The starting design was a helical minibinder of 93 residues, set against a carrier domain-containing protein from Bacteroidota. It met the target mainly with its third helix, helped by the following loop and the fourth helix. Every structure and every change in binding described here came from computation, and none from experiment.

Target sequence: MEQVKDKQFLLDYIKTEFLSNTEIEGFNEDTPLVSSRIMDSISTIQLVDFIEKEFEVEFFHHEVDQENLDSVNLMWEFIKSKKQ

Starting binder sequence: SEEEEYKEALLELVELFGEEEVEKLVEELKEKGKISMESLWRLVKKYKEKYGKLDKRVIKVFEILEKYGGSEENKEKAIEIAEEVIEEARRRQ

Modelled complex:
Amino acid sequence: MEQVKDKQFLLDYIKTEFLSNTEIEGFNEDTPLVSSRIMDSISTIQLVDFIEKEFEVEFFHHEVDQENLDSVNLMWEFIKSKKQ
Amino acid sequence: SEEEEYKEALLELVELFGEEEVEKLVEELKEKGKISMESLWRLVKKYKEKYGKLDKRVIKVFEILEKYGGSEENKEKAIEIAEEVIEEARRRQ
């Protein structure tokens, strides 16, 4: 039985893998992650690596930026755009 | 020291990819004042192409590079050390 790979899956992964040691109230799909410094550059790069594998999309190096990565909603919009 | 860690991380990059990659980092430091997420991602892609996946050792190298060279605070010293690494690598050839 395969897991559904939707926006909630991505949200849950980020919370578990990158935010488990962070005190954040109200973490949701619009929470700024990169601009807020909640996720540093290396954590962000590791997350991009995960996204490429799990969602089968490719980030070119110029696409690894805050515009595409600053929230789960932004990441999800990027993923959807790559799958079209 | 942080400078010694940074130099050793750059030496690791030379072993992994050659001094050409350190040359690219110097160009970025001169042009943008820091090593960017974009450049680190480029190195990630290159590492995965050669070795299949990331591992904790190379992640540590990238952490050190970003910590020291990821802001403009250390720009001049980051360039100086990287140029030193390039020169040392060229002498070995």
């Amino acid at each position: 039985m395969e897991q559904v790979k939707d926006k909630q899956f991505l949200l849950d992964y980020i919370k578990t893998e990158f935010l488990s040691n962070t005190e954040i109230e109200g973490f949701n799909e619009d929470t700024p992650l990169v601009s807020s410094r909640i996720m540093d550059s290396i954590s962000t790069i590791q997350l991009v690596d995960f996204i490429e594998k799990e969602f089968e999309v490719e980030f070119f190096h110029h696409e690894v930026d805050q515009e595409n990565l600053d929230s789960v909603n932004l990441m999800w919009e990027f993923i959807k755009s790559k799958k079209q | 020291s942080e400078e010694e860690e940074y130099k050793e991380a750059l030496l690791e990059l030379v072993e992994l990819f050659g001094e050409e990659e350190v040359e690219k980092l110097v160009e970025e430091l001169k042009e943008k004042g820091k090593i960017s997420m974009e450049s680190l991602w480029r190195l990630v892609k290159k590492y995965k192409e050669k070795y299949g996946k990331l591992d904790k050792r190379v992640i540590k190298v990238f952490e050190i590079l970003e910590k020291y060279g990821g802001s403009e605070e250390n720009k001049e010293k980051a360039i100086e050390i990287a140029e030193e690494v390039i020169e040392e690598a060229r002498r070995r050839q």

On the binder's third helix, W41 lay among the target's I45, V48, D49, E52, F59, H61 and V64 and hydrogen-bonded to the backbone of F59. Nearby, binder K45 formed salt bridges with target E52 and E58, and binder K48 with target D49 and E52. The fourth helix leaned on the target's S41, I42 and Q46. Each round mutated the template, meaning the best binder so far, and was compared with it.

The first round combined E38->K, W41->V and F62->L. E38 had rested on target H61, W41 had held its broad site, and F62 had grazed target I42. The variant came out far behind in the prediction. V41 reached only target I45, H61 and V64, while K38 merely brushed the target's histidines. A small valine can neither cover an indole's surface nor donate its side-chain hydrogen bond, which probably mattered, though the mutations were not tested separately.

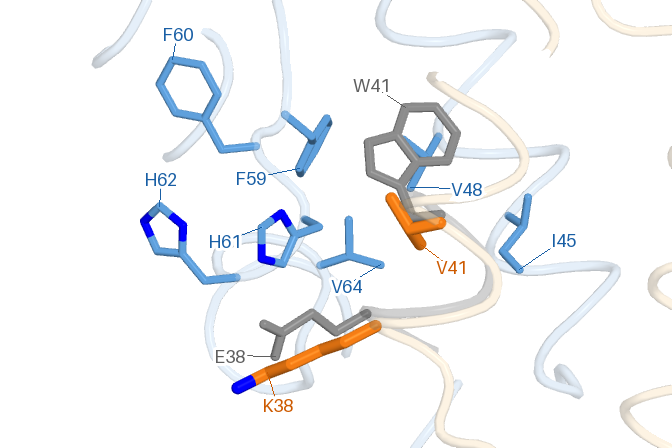
W41->V and E38->K near target I45, F59, H61 and V64, with old side chains in gray, new ones in orange and target residues in blue. In every panel, a dashed line is a polar contact in that particular model; only those that persist from model to model count as bonds in the text.

Round two tried E38->F, L54->R and F62->P, where the old residues had touched target H61, touched D49 and grazed I42, respectively. It underperformed in silico by a wide margin. F38 still met H61, but R54 found no lasting partner, despite the acidic D49 nearby. Proline lacks the backbone NH that a helix needs, so P62 may also have distorted the fourth helix.

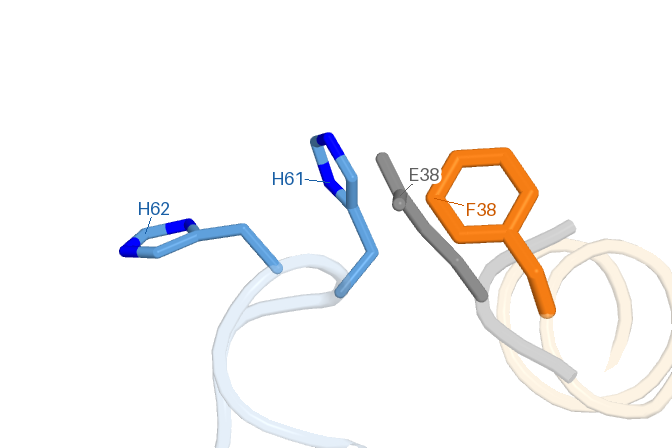
E38->F beside target H61 and H62.

In round three, E38->S and L54->R, at the contacts with target H61 and D49, were joined by V44->L, whose valine had skimmed target I45. This design came out behind in the prediction. L44 settled against I45, but S38 hardly reached the target and R54 again went unpartnered. The salt bridges from binder K45 to target E58 and binder K48 to target E52 disappeared, plausibly outweighing the added packing.

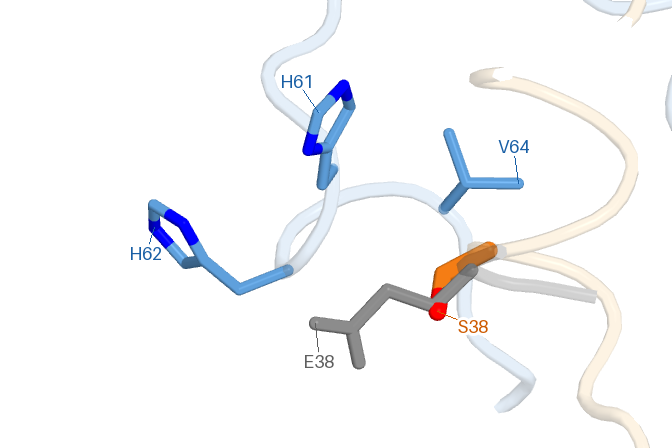
E38->S with target H61, H62 and V64.

Round four paired K45->R with E66->Q. The lysine had bridged target E52 and E58, and the glutamate had leaned on target S41. In silico, the pair underperformed the template. Q66 stayed on S41. R45 kept the E52 bridge and hydrogen-bonded to the target's F59 backbone, but only lay against E58, and binder W41 lost its packing with F59. The bulkier guanidinium may have suited this spot less well despite its matching charge.

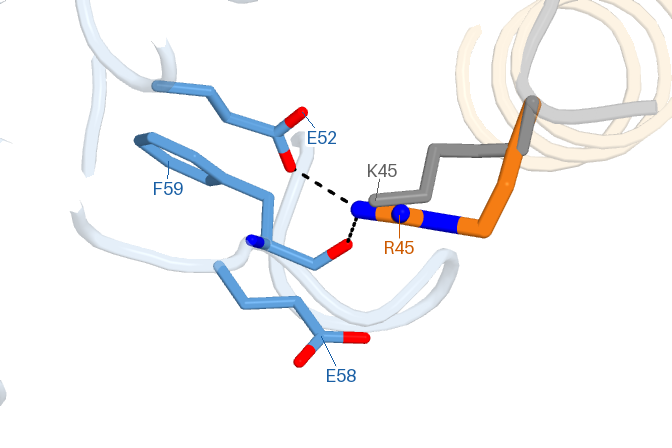
K45->R among target E52, E58 and F59.

V44->I and K45->A followed in round five, changing the light touch on target I45 and the lysine between target E52 and E58. The prediction put this variant far behind. It could not be placed on the target reliably, so its contacts were unknown. Alanine offers the glutamates no charge, which was a likely contributor.

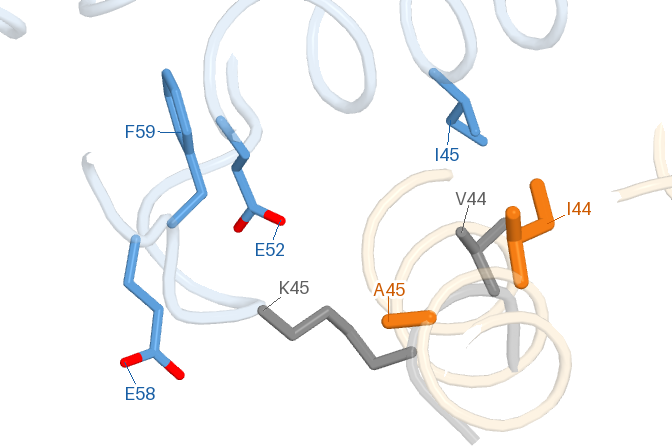
K45->A and V44->I near target I45, E52 and E58, with the variant laid onto the earlier design's pose.

Round six brought M37->L, K46->L and E66->Q. M37 had lain across target S41, T44, I45 and V64, K46 had no regular partner, and E66 had touched target S41. The variant came out ahead in the prediction and became the template, carrying all three mutations forward. L37 kept S41 and T44, L46 made no stable contact, and Q66 only grazed target I42. Elsewhere, binder L40 gained target S41, L54 gained Q46 and I59 gained I42. The helices may have seated more closely, and leucine favors helical structure, but no single mutation could be credited.

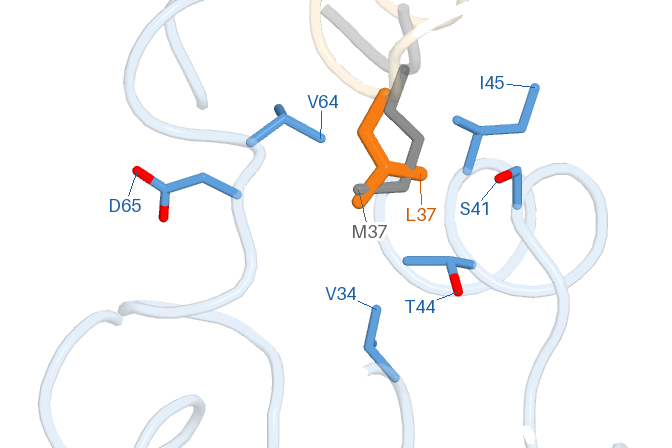
M37->L with target S41, T44, I45 and V64.

Round seven introduced L40->E and R42->Y. In the new template, L40 had touched target S41 and I45, and R42 had touched target H61. The result underperformed heavily in silico. E40 hydrogen-bonded to S41 and still met I45, and Y42 stayed on H61, but binder L54 left target Q46 and binder F62 left I45. One hydrogen bond perhaps could not repay the cost of putting a carboxylate against isoleucine.

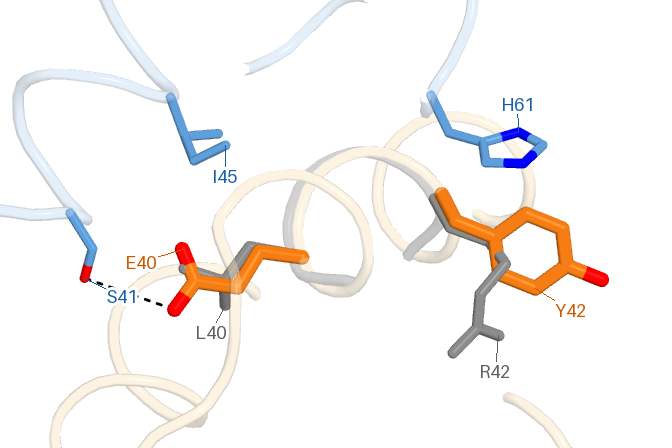
L40->E and R42->Y near target S41, I45 and H61.

E38->T and E63->S, in round eight, shortened the glutamates resting on target H61 and I42. Together they came out far behind in the prediction. Both new residues kept those partners, yet the packing that binder L40, L54 and I59 had gained in round six was lost. Threonine and serine favor helices less than glutamate does, so the binder may have held its shape less well.

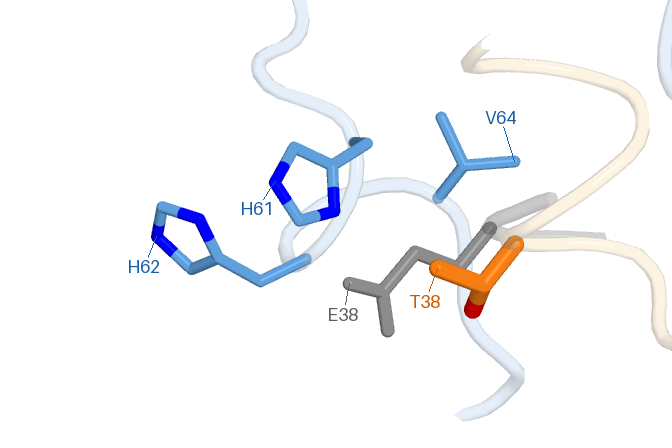
E38->T beside target H61, H62 and V64.

Round nine tested I35->D, at a loop residue that had brushed target S41, with K45->R at the bridge to target E52 and E58. The design underperformed in silico. D35 made no lasting contact, and R45 bridged only E58. As in round four, arginine paired with one glutamate where lysine had served both, a possible reason for the decline.

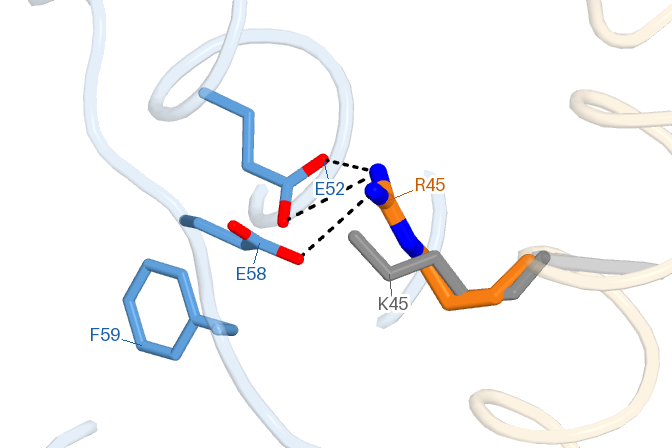
K45->R with target E52, E58 and F59.

For round ten the mutations were K45->Q and R57->E. K45 had paired with target E52 and E58, whereas R57 had no consistent contact. In the prediction, the variant came out a long way behind. Q45 hydrogen-bonded to the target's F59 backbone but could form no salt bridge, and binder L54 lost target Q46 and D49. Both mutations made the binder more negative, which probably suited this acidic surface poorly.

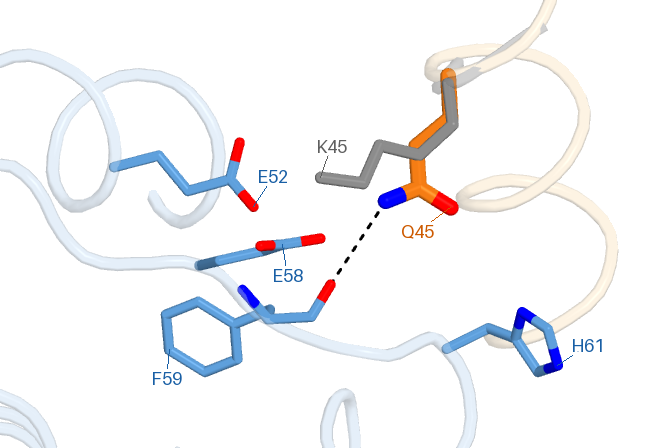
K45->Q near target E52, E58, F59 and H61.

Round eleven combined E38->L and R42->Y, both at residues touching target H61, with F62->L, whose ring had rested on target I42 and I45. It greatly underperformed the template in silico. L38 kept H61, Y42 lost its hold on the target, and L62 only skimmed the isoleucines. Binder W41 also lost target D49. Leucine seemed too short to replace the ring, though it was only one of three changes.

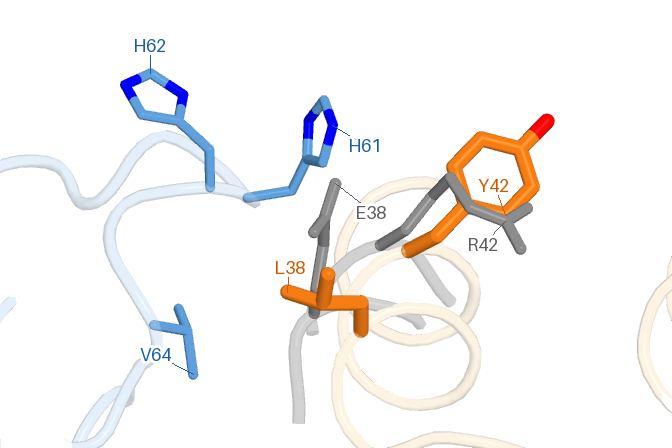
E38->L and R42->Y with target H61, H62 and V64.

In round twelve, G69->V and K75->R changed residues of the fourth and fifth helices that had made no regular contact with the target. This variant outperformed the template in silico and replaced it, so both mutations were kept. Neither new side chain engaged the target. Binder Q66 gained a hydrogen bond to target S41, while binder L40 lost its contact there. The contacts did not clearly explain the gain, although replacing a flexible glycine may have steadied the fourth helix.

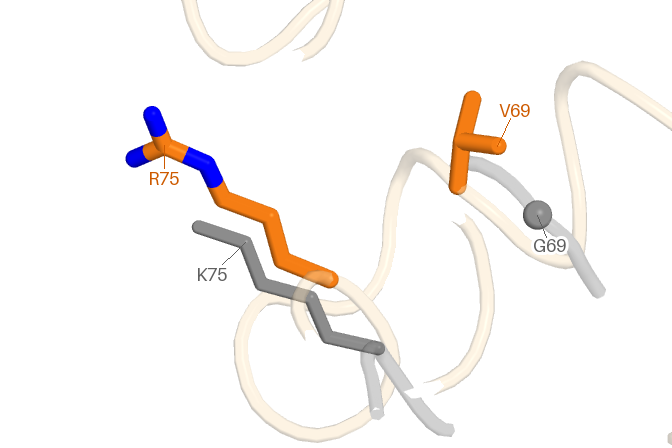
G69->V and K75->R, with no target residue close enough to be drawn.

Round thirteen tried E38->I, K45->L and F62->L. By then E38 touched target H61 and H62, K45 still bridged E52 and E58, and F62 lay on I45. The trio came out behind in the prediction. I38 kept only H61, L45 and L62 made just glancing contacts, and binder W41 lost H61. Binder L40 and V44 picked up packing on the target's isoleucines, apparently too little to offset these losses and the missing salt bridges.

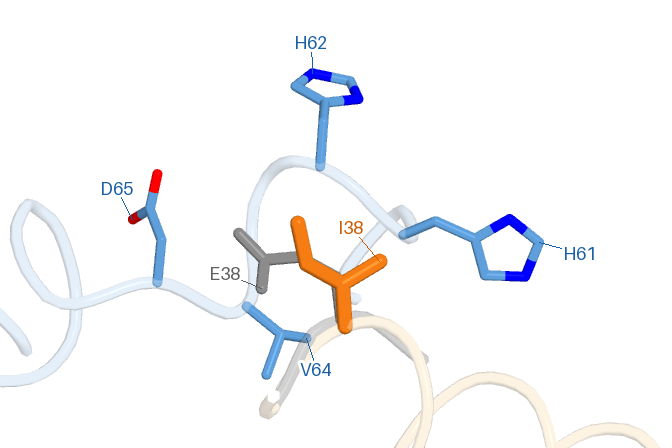
E38->I beside target H61, H62 and V64.

E63->D and Q66->R made up round fourteen. E63 had leaned on target I42, and Q66 had hydrogen-bonded to target S41. In silico, the design underperformed. R66 touched I42 and formed a salt bridge with target D40, while the shorter D63 scarcely reached I42. The new ion pair may have been worth less than the contacts given up, and aspartate is also a poor helix former.

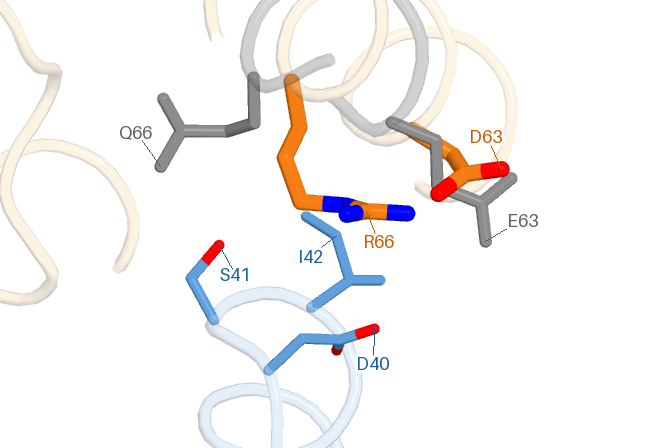
Q66->R and E63->D near target D40, S41 and I42.

Round fifteen brought L40->Q, K45->R and L54->M. The old residues had met target I45, the E52 and E58 pair, and Q46 and D49, respectively. The prediction placed the variant behind the template. Q40 added a hydrogen bond to target S41, M54 extended to I45, and R45 bonded to the target's F59 backbone. However, R45 again bridged only E58 and binder F62 left I45, losses that may have counted for more.

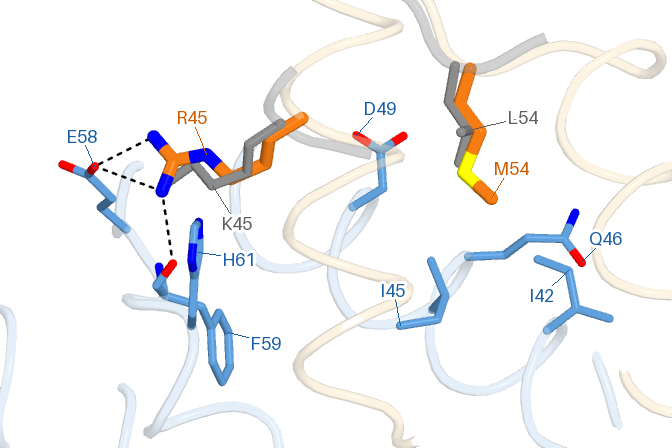
K45->R and L54->M with target I45, Q46, D49, E58 and F59.

Round sixteen applied W41->L, I59->Q and F62->Y. W41 had spanned its site between target I45 and H61, I59 had touched target I42 and Q46, and F62 had rested on I45. The design came out far behind in the prediction. No trustworthy binding arrangement emerged, leaving its contacts unknown. Shrinking the tryptophan while making two hydrophobic neighbors more polar probably eroded the core of the interface.

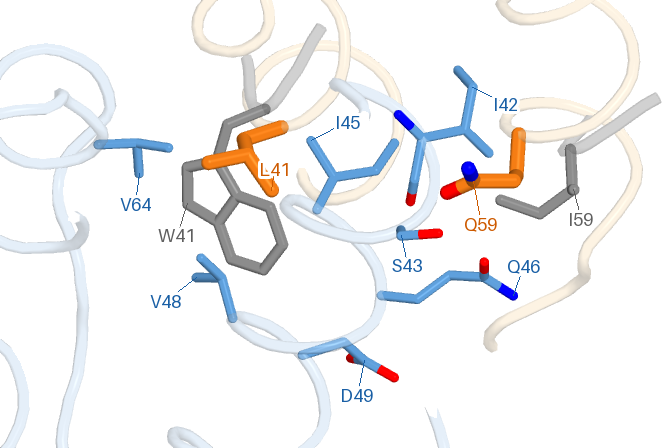
W41->L and I59->Q near target I42, I45, Q46 and V48, with the variant laid onto the earlier design's pose.

In round seventeen, L37->Y, E38->Y and I59->L replaced residues touching target S41 and T44, H61 and H62, and I42 and Q46, respectively. The variant underperformed severely in silico. Y37 reached further, to target V34 and V64, but Y38 lost H62 and L59 traded I42 for I45. Binder W41 lost target H61, and binder L54 lost Q46. The adjacent rings may have crowded the interface and displaced existing contacts.

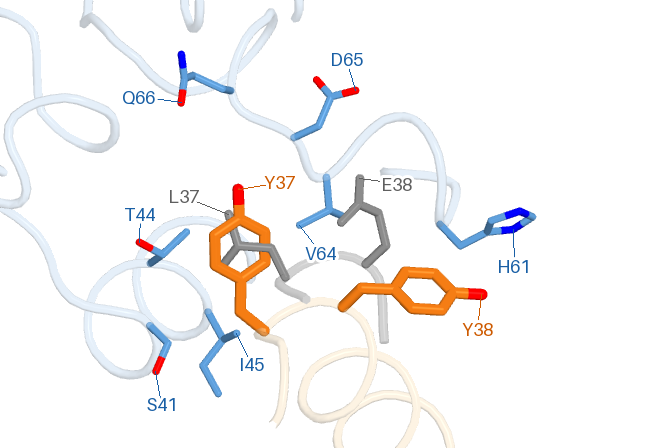
L37->Y and E38->Y with target S41, T44, H61 and V64.

Round eighteen paired L37->G with E63->Q, where leucine had covered target S41 and T44 and glutamate had touched target I42. It came out behind in the prediction. Q63 kept I42, but G37 made only faint contacts, binder L54 lost target Q46, and binder I59 shifted from I42 to I45. Glycine probably left a gap and loosened the helix.

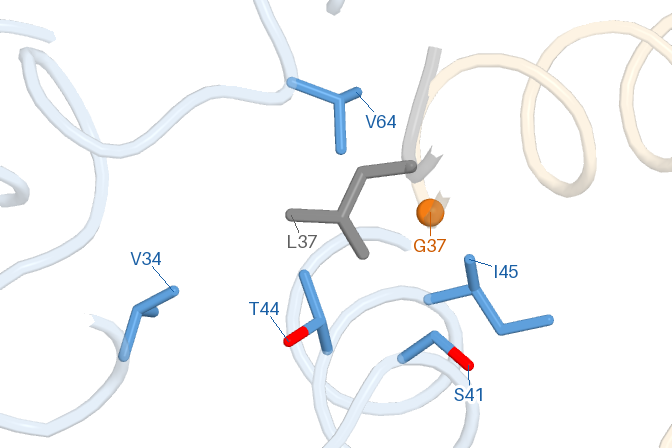
L37->G near target S41, T44, I45 and V64.

The best design overall was the one from round twelve, carrying M37->L, K46->L, E66->Q, G69->V and K75->R. It came out far ahead of the starting design in the prediction, with a confidently modelled interface.

Final binder sequence: SEEEEYKEALLELVELFGEEEVEKLVEELKEKGKISLESLWRLVKLYKEKYGKLDKRVIKVFEILQKYVGSEENREKAIEIAEEVIEEARRRQ

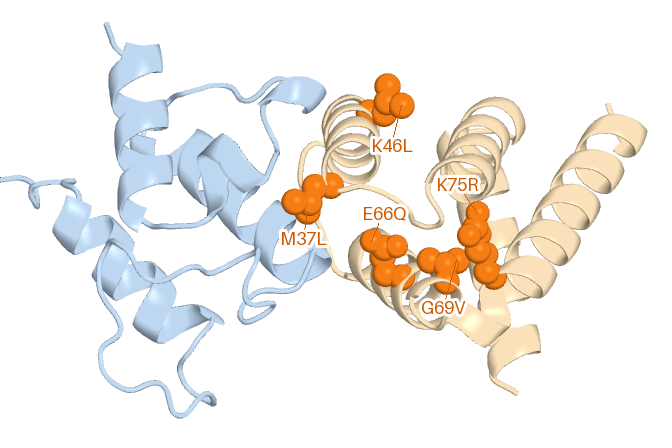
The whole final complex, with the target in pale blue, the binder in pale orange and the side chains that differ from the start as orange spheres.

For this target, the predictions favored a large aromatic at binder position 41, where tryptophan covered the surface around target I45, V48, F59 and V64 and bonded to the F59 backbone. They favored lysine at binder 45, bridging target E52 and E58, alongside the unmutated K48 facing target D49 and E52. Around the target's S41 to Q46 stretch, they favored hydrophobic binder side chains: leucine at 37, 40 and 54, isoleucine at 59 and phenylalanine at 62. The best design also kept glutamates at 38 and 63, against the target's histidines and I42, and offered Q66 to target S41.

Because mutations always came in groups, these preferences remained inferences. The predictions argued against shrinking W41, swapping K45 even for arginine, putting polar groups at binder 40, and placing proline or glycine in the contacting helices. A new contact generally failed to help when established ones were lost along with it.